The binder, an antibody Fv, covers a broad surface of large ribosomal subunit protein uL6. Its heavy chain lies over a strand, the adjoining loop and a partly hydrophobic helix face, while its light chain meets an acidic helix flanked by aromatic side chains. Every structure and binding outcome here comes from prediction, and none from measurement.

Target: MSRVAKNPVKLPSGVEVKFAGQQLSVKGAKGTLELNVHSSVEVTEESGELRFVARNGDQQARAMAGTTRALVNNMVQGVSQGFERKLQLVGVGYKAQAKGTVLNLALGFSHPVDYELPAGITAETPSQTDILIKGIDKQLVGQVAAEIRDFRPPEPYKGKGVRYADEVVRRKEAKKK

Starting binder: VH: QVQLVQSGAEVKKPGSSVKVSCKASGGSIFFATISWVRQAPGQGLEWMGWILQLYVKTNYAQKFQGRVIITADESSNTAYMELNSLKSEDTAVYYCAKQDFGGDILNPSPDTLYLDIWGQGTMVTVSS VL: DIVLTQTPLSLPVSLGDQASISCRSSQSLLSSKRRKRLHWYLQKPGQSPKLLIYKLSNLASGVPDRFSGSGSGTDFTLKISRVEAEDLGVYFCSQSDIPEPLTFGAGTKLELK

Folding the sequences together gives this model.
């Protein structure tokens, strides 16, 4: 009975899906992503939705159907809306500037850091202290953001360094009593 | 236990092609990065490329771009490396190697590539 | 591409000696994530390479604790506190800067004097 992942993936306007056997191609305004669907899972398209069905009743095939649904949902979001991660620089003299495929960082080292962005990733610097990492590949966006933060992670007292915009960095208030 | 078993030694003429197979047992190649590395006699290790079958991605070393084709087949749990336009300098042992994602299927690109499980190697000799 | 330079290329030792093998990267590895992209392999005579140390300092399964890895900046070191006969072979450092290609050093042969 539960051979189908519970929630279908809805295809937004402008997103196309193609099948070549078990190979799935998802194309949208921001690009194209591809996935090989495991042989235990069937993917069907009906009425602008993708459904993920385990080909048999075993627990492994059902788990794979759910995992496949999650992967494809990320692909659909990536090619339509995109993924992004925002970073902030905290500290006197820390600055960032996006220059084409390179993100230039002044982080208090003896030389500026020039970070070459991988293919499929773009960076924007809305201010000298804000960095926006964008791409259609959710995992790659996260990897790039984490690497940039890791050049100078926030220190535990004043939070000086590179942090995620939504990150809580301060350790704790001193206790007096 | 995971094992990678490669096809047997081959002797080839210059200008021909070779296709080496790498069959996995005890684990799936579908969710793994499979790399190909070669070693000329008496020399160091040279990475040729990798395949990540789940995301339909390949990456080839610049030296081999245009001559190497890396593929994988889920049903046989086998990866392949084909090297075209062979030269005497291509005489080497060819290894396949595997890195699993440790069950993190939603994180398909490893943060770093280290080759955990290696095949036994396939000697390819290119001579006239 | 990142170039990894290993020194020495040959390291003669006696059993029980302390040994130290160097790997230098052409790119300064300022972030901890980039330093953790350095790995070490051992290839014993007639065998496939085997993973020895991954992510800078983690011992692969079954590797004895006489092995250690460390480093910062451009300079990385593998140390063996007391060389045993099964430690002889060629040591390779490697680095992968995802999504970039994997790079190997030229190797250091650990051999009996």
């Amino acid at each position: 009975m539960s051979r189908v992942a519970k929630n279908p993936v809805k295809l937004p306007s402008g997103v196309e899906v193609k099948f070549a056997g078990q190979q799935l191609s998802v194309k949208g305004a921001k690009g194209t992503l591809e996935l090989n669907v495991h042989s235990s899972v069937e993917v069907t398209e009906e009425s602008g939705e993708l459904r993920f069905v385990a080909r048999n009743g075993d627990q492994q095939a059902r788990a794979m159907a759910g995992t496949t649904r999650a992967l494809v949902n990320n692909m659909v979001q990536g090619v339509s809306q995109g993924f992004e991660r925002k970073l902030q620089l905290v500290g006197v003299g820390y600055k960032a500037q996006a220059k084409g495929t390179v993100l230039n960082l002044a982080l208090g080292f003896s030389h500026p850091v020039d970070y070459e962005l991988p293919a499929g990733i773009t960076a924007e610097t809305p201010s000298q202290t804000d960095i926006l990492i964008k791409g259609i590949d959710k995992q790659l966006v996260g990897q790039v953001a984490a690497e940039i933060r890791d050049f100078r992670p926030p220190e535990p007292y004043k939070g000086k360094g590179v942090r995620y915009a939504d990150e809580v960095v301060r350790r704790k208030e001193a206790k007096k009593k | 236990q995971v094992q990678l078993v490669q096809s047997g030694a081959e002797v080839k003429k210059p200008g021909s092609s070779v296709k080496v197979s790498c069959k996995a047992s005890g684990g799936s190649i579908f969710f793994a990065t499979i790399s190909w590395v070669r070693q000329a006699p008496g020399q160091g290790l040279e990475w040729m490329g990798w395949i990540l079958q789940l995301y339909v991605k390949t990456n080839y070393a610049q030296k081999f771009q245009g001559r190497v084709i890396i593929t994988a087949d889920e049903s046989s749990n086998t990866a392949y490396m084909e090297l075209n336009s062979l030269k005497s300098e291509d005489t080497a042992v060819y290894y396949c190697a595997k890195q699993d994602f440790g069950g993190d299927i939603l994180n398909p690109s490893p943060d770093t590539l280290y080759l955990d499980i290696w095949g036994q190697g396939t000697m390819v000799t290119v001579s006239s | 591409d990142i170039v990894l330079t290993q020194t020495p290329l040959s390291l003669p030792v006696s059993l029980g000696d302390q040994a130290s093998i160097s790997c230098r990267s052409s790119q300064s590895l300022l972030s901890s994530k980039r330093r953790k992209r350095l790995h070490w392999y051992l290839q014993k005579p007639g065998q496939s390479p085997k993973l020895l140390i991954y992510k800078l300092s983690n011992l692969a399964s079954g590797v004895p604790d006489r092995f250690s890895g460390s480093g910062s900046g451009t300079d990385f070191t593998l140390k063996i506190s007391r060389v045993e006969a099964e430690d002889l072979g060629v040591y390779f450092c490697s680095q992968s800067d995802i999504p970039e290609p994997l790079t190997f050093g030229a190797g250091t042969k650990l051999e009996l004097k």

Binder residues carry H: or L: for the heavy or light chain, and target residues have no prefix. Numbering is sequential along each chain rather than following an antibody scheme. Each round is compared with the parent sequence, the best design so far, and its swaps carry forward only if they improve on it.

## Round 1

Checked in silico, H:Q53->S, H:K57->Y, H:I105->W and H:L106->Y look like a large downgrade. The variant has no reliable pose. In the parent, H:Q53 makes a backbone hydrogen bond to N36, H:K57 forms a salt bridge with D137, and H:I105 and H:L106 rest on T67 and L71. Losing the charge pair or crowding the helix with aromatics could each contribute.

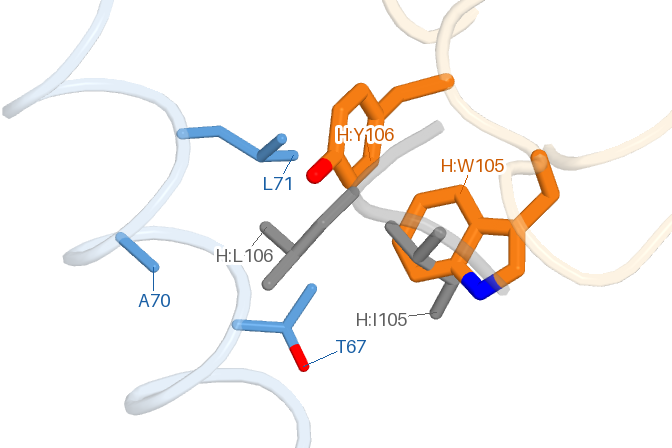
H:I105->W and H:L106->Y near T67, A70 and L71, with old side chains gray, new ones orange and target residues blue. Only one of the repeated predictions is pictured each time, with dashes for its possible hydrogen bonds; the description keeps to bonds found in a majority of the models.

## Round 2

The variant with H:F31->R, H:Y55->F and L:L30->F gives predicted affinity parity. H:F55 keeps the tyrosine's contacts with L35 and L71, so the hydroxyl seems dispensable. L:F30 reaches beyond F109 to H111, V113 and F151, but H:R31 gives up H38 and only grazes M64. Gains and losses may cancel.

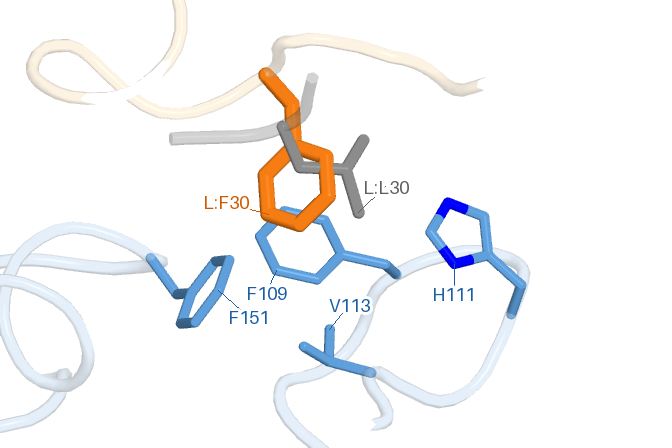
L:L30->F among F109, H111, V113 and F151.

## Round 3

In the computational screen, H:F31->M, H:K57->H, H:P108->Q and L:R34->G are predicted to weaken binding greatly. H:M31 keeps M64 but loses H38, and H:Q108 now lies against D137. Salt bridges disappear from both chains, H:K57 with D137 and L:R34 with E147, and light-chain packing on D150, F151 and P118 recedes. Loosening both sides at once plausibly explains the drop.

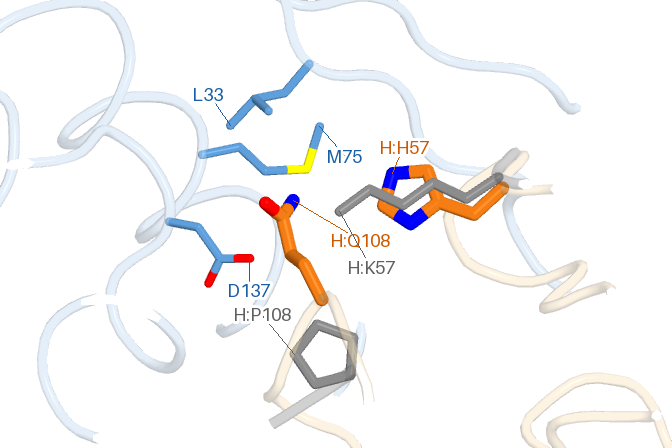
H:P108->Q and H:K57->H near L33, M75 and D137, with the old binder laid onto the new pose.

## Round 4

If H:F30->N, H:N107->L and L:I98->H were made, binding would probably be severely compromised. No dependable pose emerges. H:N107 and L:I98 only brush the target in the parent, whereas the H:F30 ring covers N36, V37 and H38. Trading that ring for a small polar group is the natural suspect, though it is not tested alone.

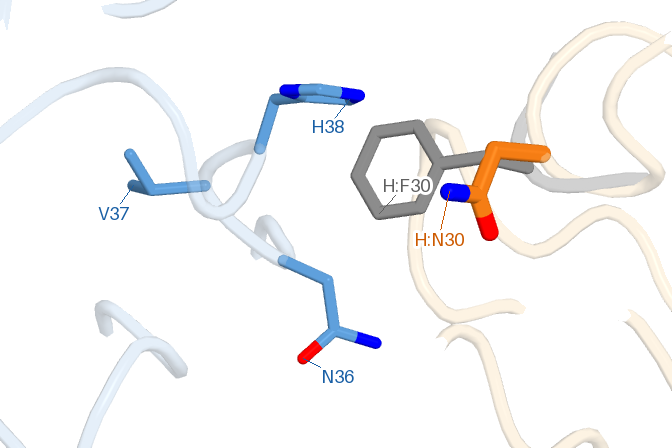
H:F30->N beside N36, V37 and H38, with the variant laid onto the parent's pose.

## Round 5

Checked in silico, H:Q53->E, H:N107->Y and H:P108->R look like a major downgrade. Again the model cannot place the binder with confidence. H:N107 and H:P108 originally just skim Q139, so larger residues may not fit, and removing proline may loosen CDR-H3. H:E53 also brings a charge beside the backbone bond to N36.

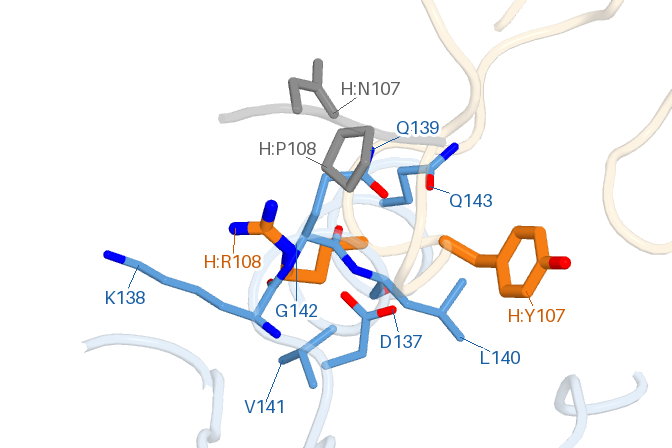
H:N107->Y and H:P108->R near D137, Q139 and Q143, with the variant laid onto the parent's pose.

## Round 6

Combining H:Q53->L, H:L54->I and L:K33->R gives a predicted affinity gain. Both CDR-H2 positions keep their backbone bonds to N36, although H:I54 lacks the leucine's packing on L35 and L71. L:R33 retains the lysine's contacts with D150 and also lies along E147, which L:R34 releases. Arginine seems suited to this acidic helix, but the credit cannot be divided. This variant becomes the parent sequence.

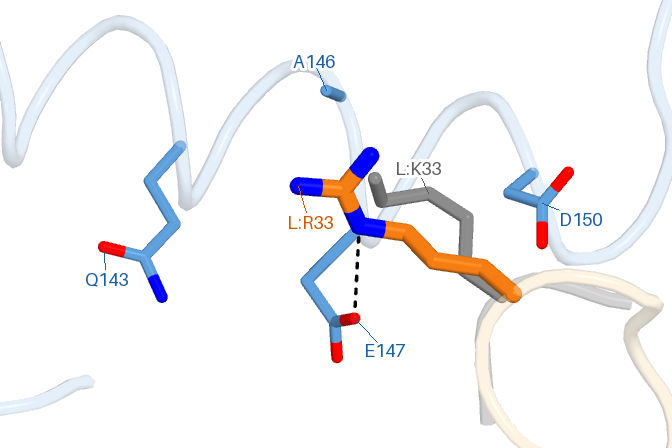
L:K33->R beside A146, E147 and D150.

## Round 7

The screen predicts that H:L106->Y with L:R34->S weakens binding. Leucine nestles against T67, A70 and L71, while tyrosine keeps only A70, and H:Y55 also loses L71. L:S34 trades packing on F151 for a hydrogen bond to E147. The new polar contact apparently does not repay the lost hydrophobic ones.

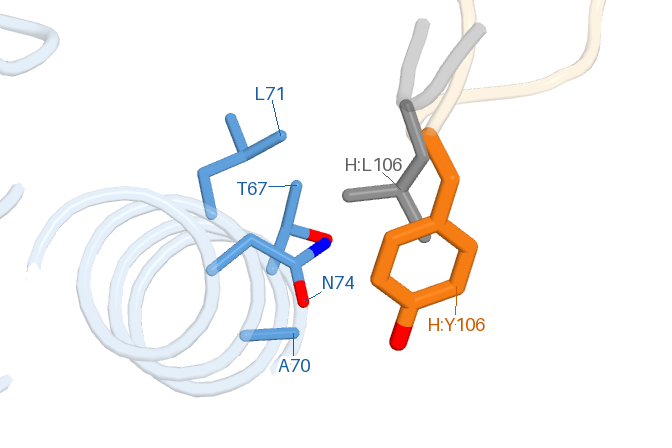
H:L106->Y near T67, A70, L71 and N74.

## Round 8

If H:I54->L and L:R33->E were made, binding would probably be about the same. H:L54 recovers L35 and L71. Despite its reversed charge, L:E33 keeps the packing on E147 and D150 and the backbone bond, while L:R34 regains its salt bridge with E147. A long side chain may matter more than charge at L:33, unless those recovered contacts mask a cost.

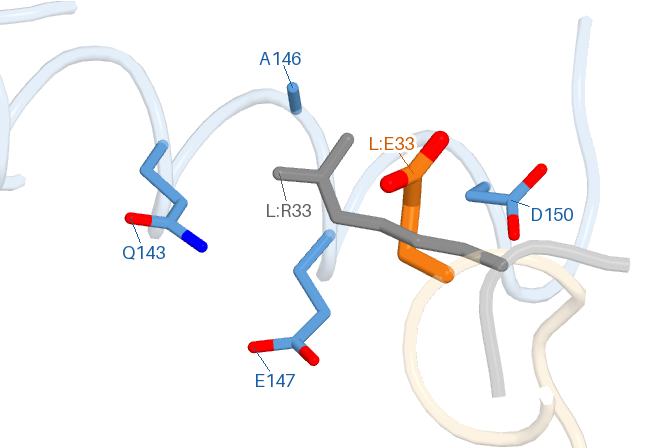
L:R33->E beside A146, E147 and D150.

## Round 9

Checked in silico, H:F31->R with H:K57->R looks like a wash. H:R57 preserves the salt bridge with D137, so either basic residue appears to serve. As in round 2, H:R31 sheds most of the ring's contact with H38 and M64 without an evident penalty.

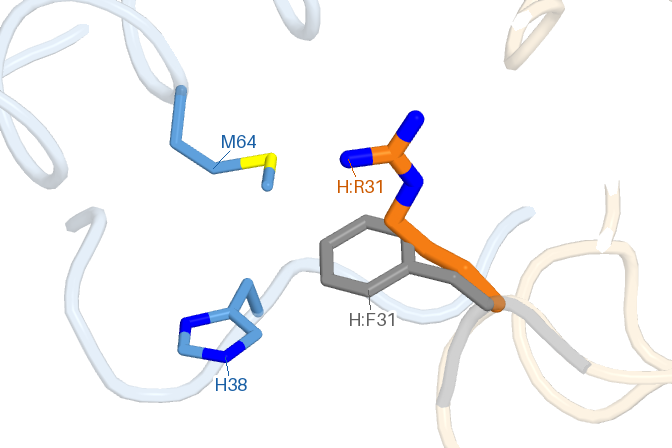
H:F31->R near H38 and M64.

## Round 10

Pairing H:L53->G with L:R33->A gives a large predicted affinity loss. The binder has no trustworthy pose. Glycine may make the backbone that bonds to N36 too flexible, and alanine is too short to lie along E147 and D150 as arginine does. Either could be responsible.

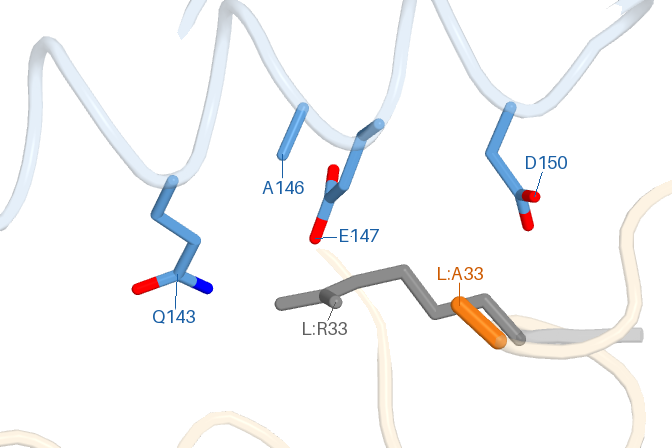
L:R33->A near A146, E147 and D150.

## Round 11

In the screen, H:P108->I, H:D111->I, L:R33->H and L:R37->I are predicted to weaken binding. H:I111 removes a negative charge near E147 and packs against Q143, which ought to help. However, L:I37 forfeits the salt bridge with E147, L:H33 hardly reaches E147 or D150, and H:I108 loses proline's packing and backbone bond at Q139. These losses seem to dominate.

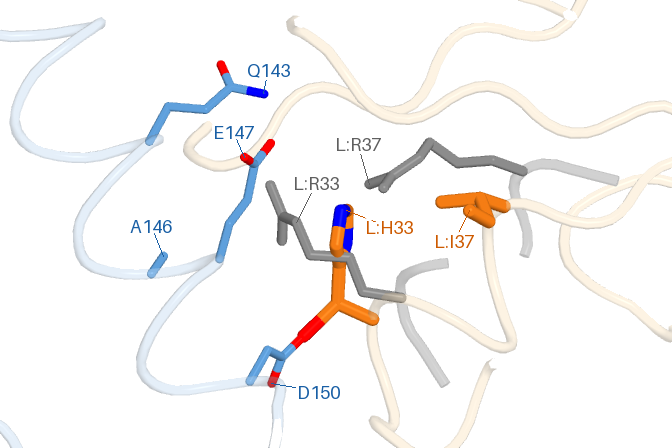
L:R33->H and L:R37->I near Q143, E147 and D150.

## Round 12

With H:I54->V and H:N107->R, binding would probably be compromised. H:V54 keeps the backbone pairing with N36, and neither residue at H:107 steadily touches the target. The swapped positions therefore explain little. Elsewhere, contacts with H38, A70 and Q139 fade, suggesting a shift in how the heavy chain sits.

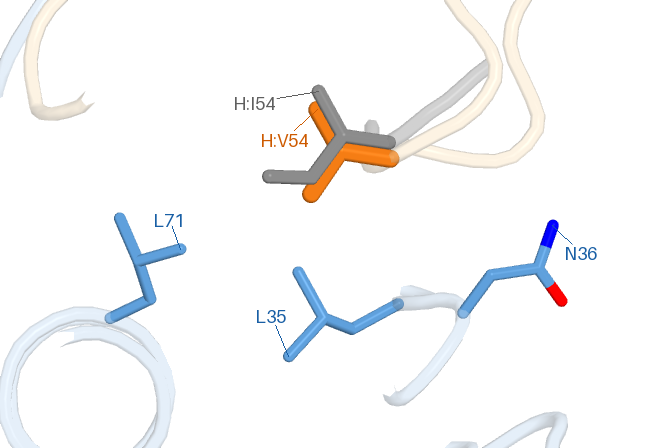
H:I54->V near L35, N36 and L71.

## Round 13

Checked in silico, H:F30->Y with H:F31->L looks like an even trade. Tyrosine keeps the ring's packing on N36, V37 and H38, adds hydrogen bonds to the backbone of N36 and H38, and reaches M64. H:L31 meanwhile lets go of H38 and M64, perhaps offsetting those additions.

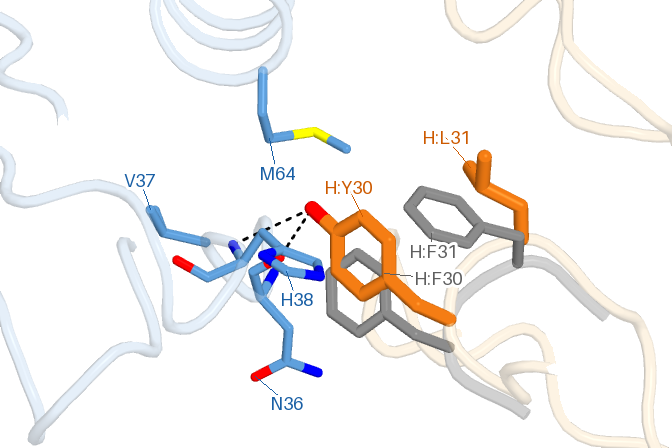
H:F30->Y and H:F31->L beside N36, V37, H38 and M64.

## Round 14

The variant with H:I54->T, L:S32->G and L:R34->H shows a predicted affinity loss. H:T54 still pairs with the N36 backbone, and L:G32 grazes D150 as serine does. L:H34, however, loses F151, and neighboring CDR-L1 residues lose packing on F109 and D150. The light chain's grip seems to slacken, possibly aided by glycine's flexibility.

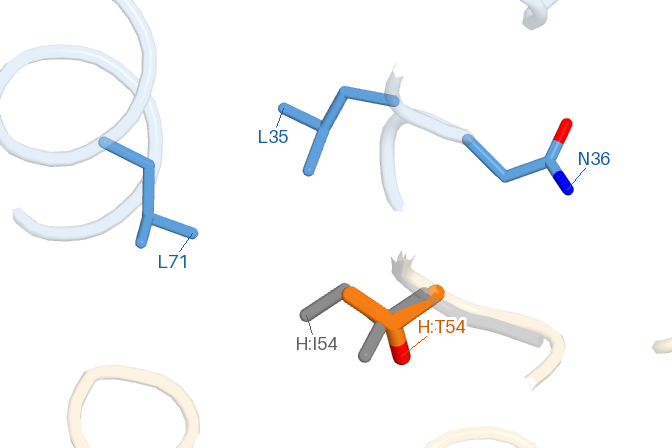
H:I54->T near L35, N36 and L71.

## Round 15

The screen predicts much weaker binding for H:F30->S, L:S31->Y and L:S32->G. H:S30 keeps only a faint touch on H38, abandoning N36 and V37. L:Y31 packs against F109 and F151 but gives up serine's hydrogen bond to D150, while L:G32 remains peripheral. As in round 4, a small polar residue at H:30 accompanies a steep fall, suggesting that the ring matters.

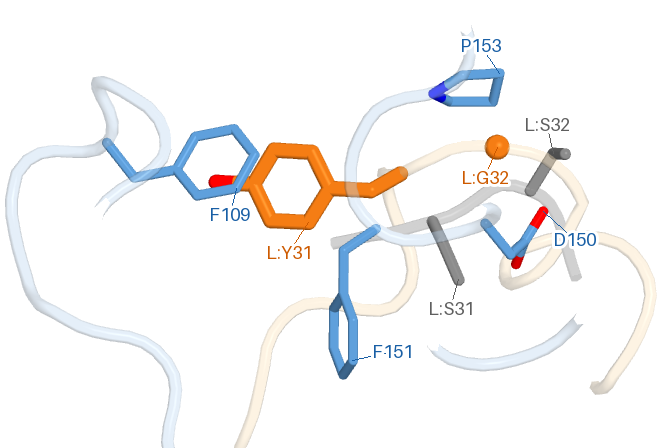
L:S31->Y and L:S32->G near F109, D150, F151 and P153.

## Round 16

If H:S109->D and L:R34->Q were made, binding would probably be improved. H:D109 just reaches Q143, where serine has no steady contact. L:Q34 keeps arginine's packing on F151, which glycine, serine and histidine all lack. L:D97 also no longer sits close to E147, possibly easing repulsion, though the contacts explain the gain only partly. Both swaps enter the parent sequence.

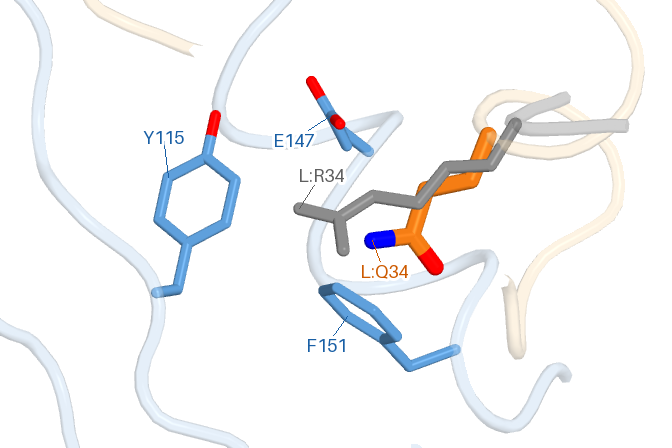
L:R34->Q near Y115, E147 and F151.

## Round 17

Checked in silico, H:F30->Y, H:Q99->K, H:I105->L and H:P110->I look like an upgrade. H:Y30 again adds hydrogen bonds to the backbone of N36 and H38, this time with H:F31 still present. H:L105 extends its packing from T67 to M64 as well. H:K99, like glutamine, makes no steady contact, and H:I110 skims Q139 instead of Q143. The tyrosine and leucine are the likeliest contributors, though neither is isolated. All four swaps are kept.

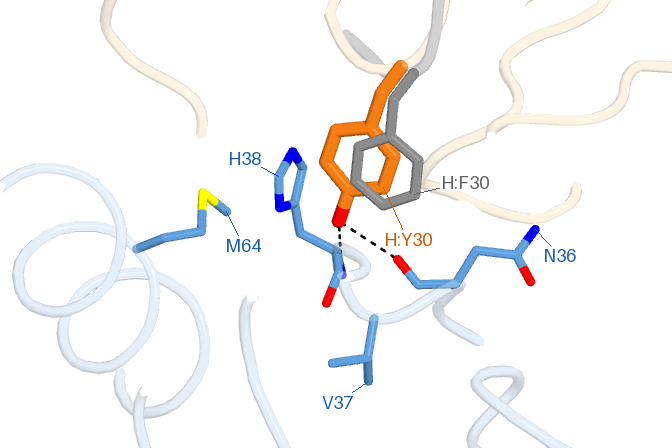
H:F30->Y beside N36, V37, H38 and M64.

## What the predictions favor

The best design combines the swaps from rounds 6, 16 and 17. It has a confidently modelled interface and is predicted to bind far better than the start.

Final binder: VH: QVQLVQSGAEVKKPGSSVKVSCKASGGSIYFATISWVRQAPGQGLEWMGWILLIYVKTNYAQKFQGRVIITADESSNTAYMELNSLKSEDTAVYYCAKKDFGGDLLNPDIDTLYLDIWGQGTMVTVSS VL: DIVLTQTPLSLPVSLGDQASISCRSSQSLLSSRQRKRLHWYLQKPGQSPKLLIYKLSNLASGVPDRFSGSGSGTDFTLKISRVEAEDLGVYFCSQSDIPEPLTFGAGTKLELK

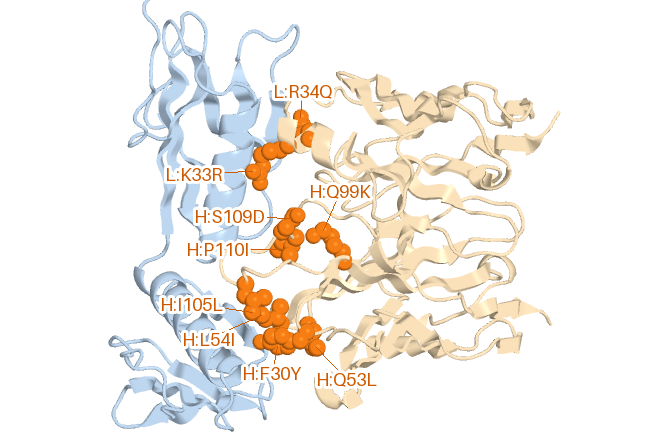
The whole final complex, with the target pale blue, the binder pale orange and side chains that differ from the start as orange spheres.

Around N36, the predictions favor an aromatic ring at H:30, with tyrosine offering extra hydrogen bonds, and a CDR-H2 backbone held against the target through H:53 and H:54. Leucine or isoleucine suits H:54, with hydrophobic H:55 and H:56 covering L35. Leucines at H:105 and H:106 fit the helix face from M64 to L71. H:31 appears more tolerant.

On the acidic side, they favor lysine or arginine at H:57 for D137 and arginine at L:37 for E147. L:33 seems to need a long side chain along E147 and D150, and L:34 one that reaches F151, such as glutamine.

Features to avoid are small polar residues at H:30, tyrosine at H:106, replacement of H:P108, glycine at H:53 or within CDR-L1, and loss of the H:57 or L:37 salt bridge. Each appears only alongside other swaps, so these cautions remain inferences from predicted losses.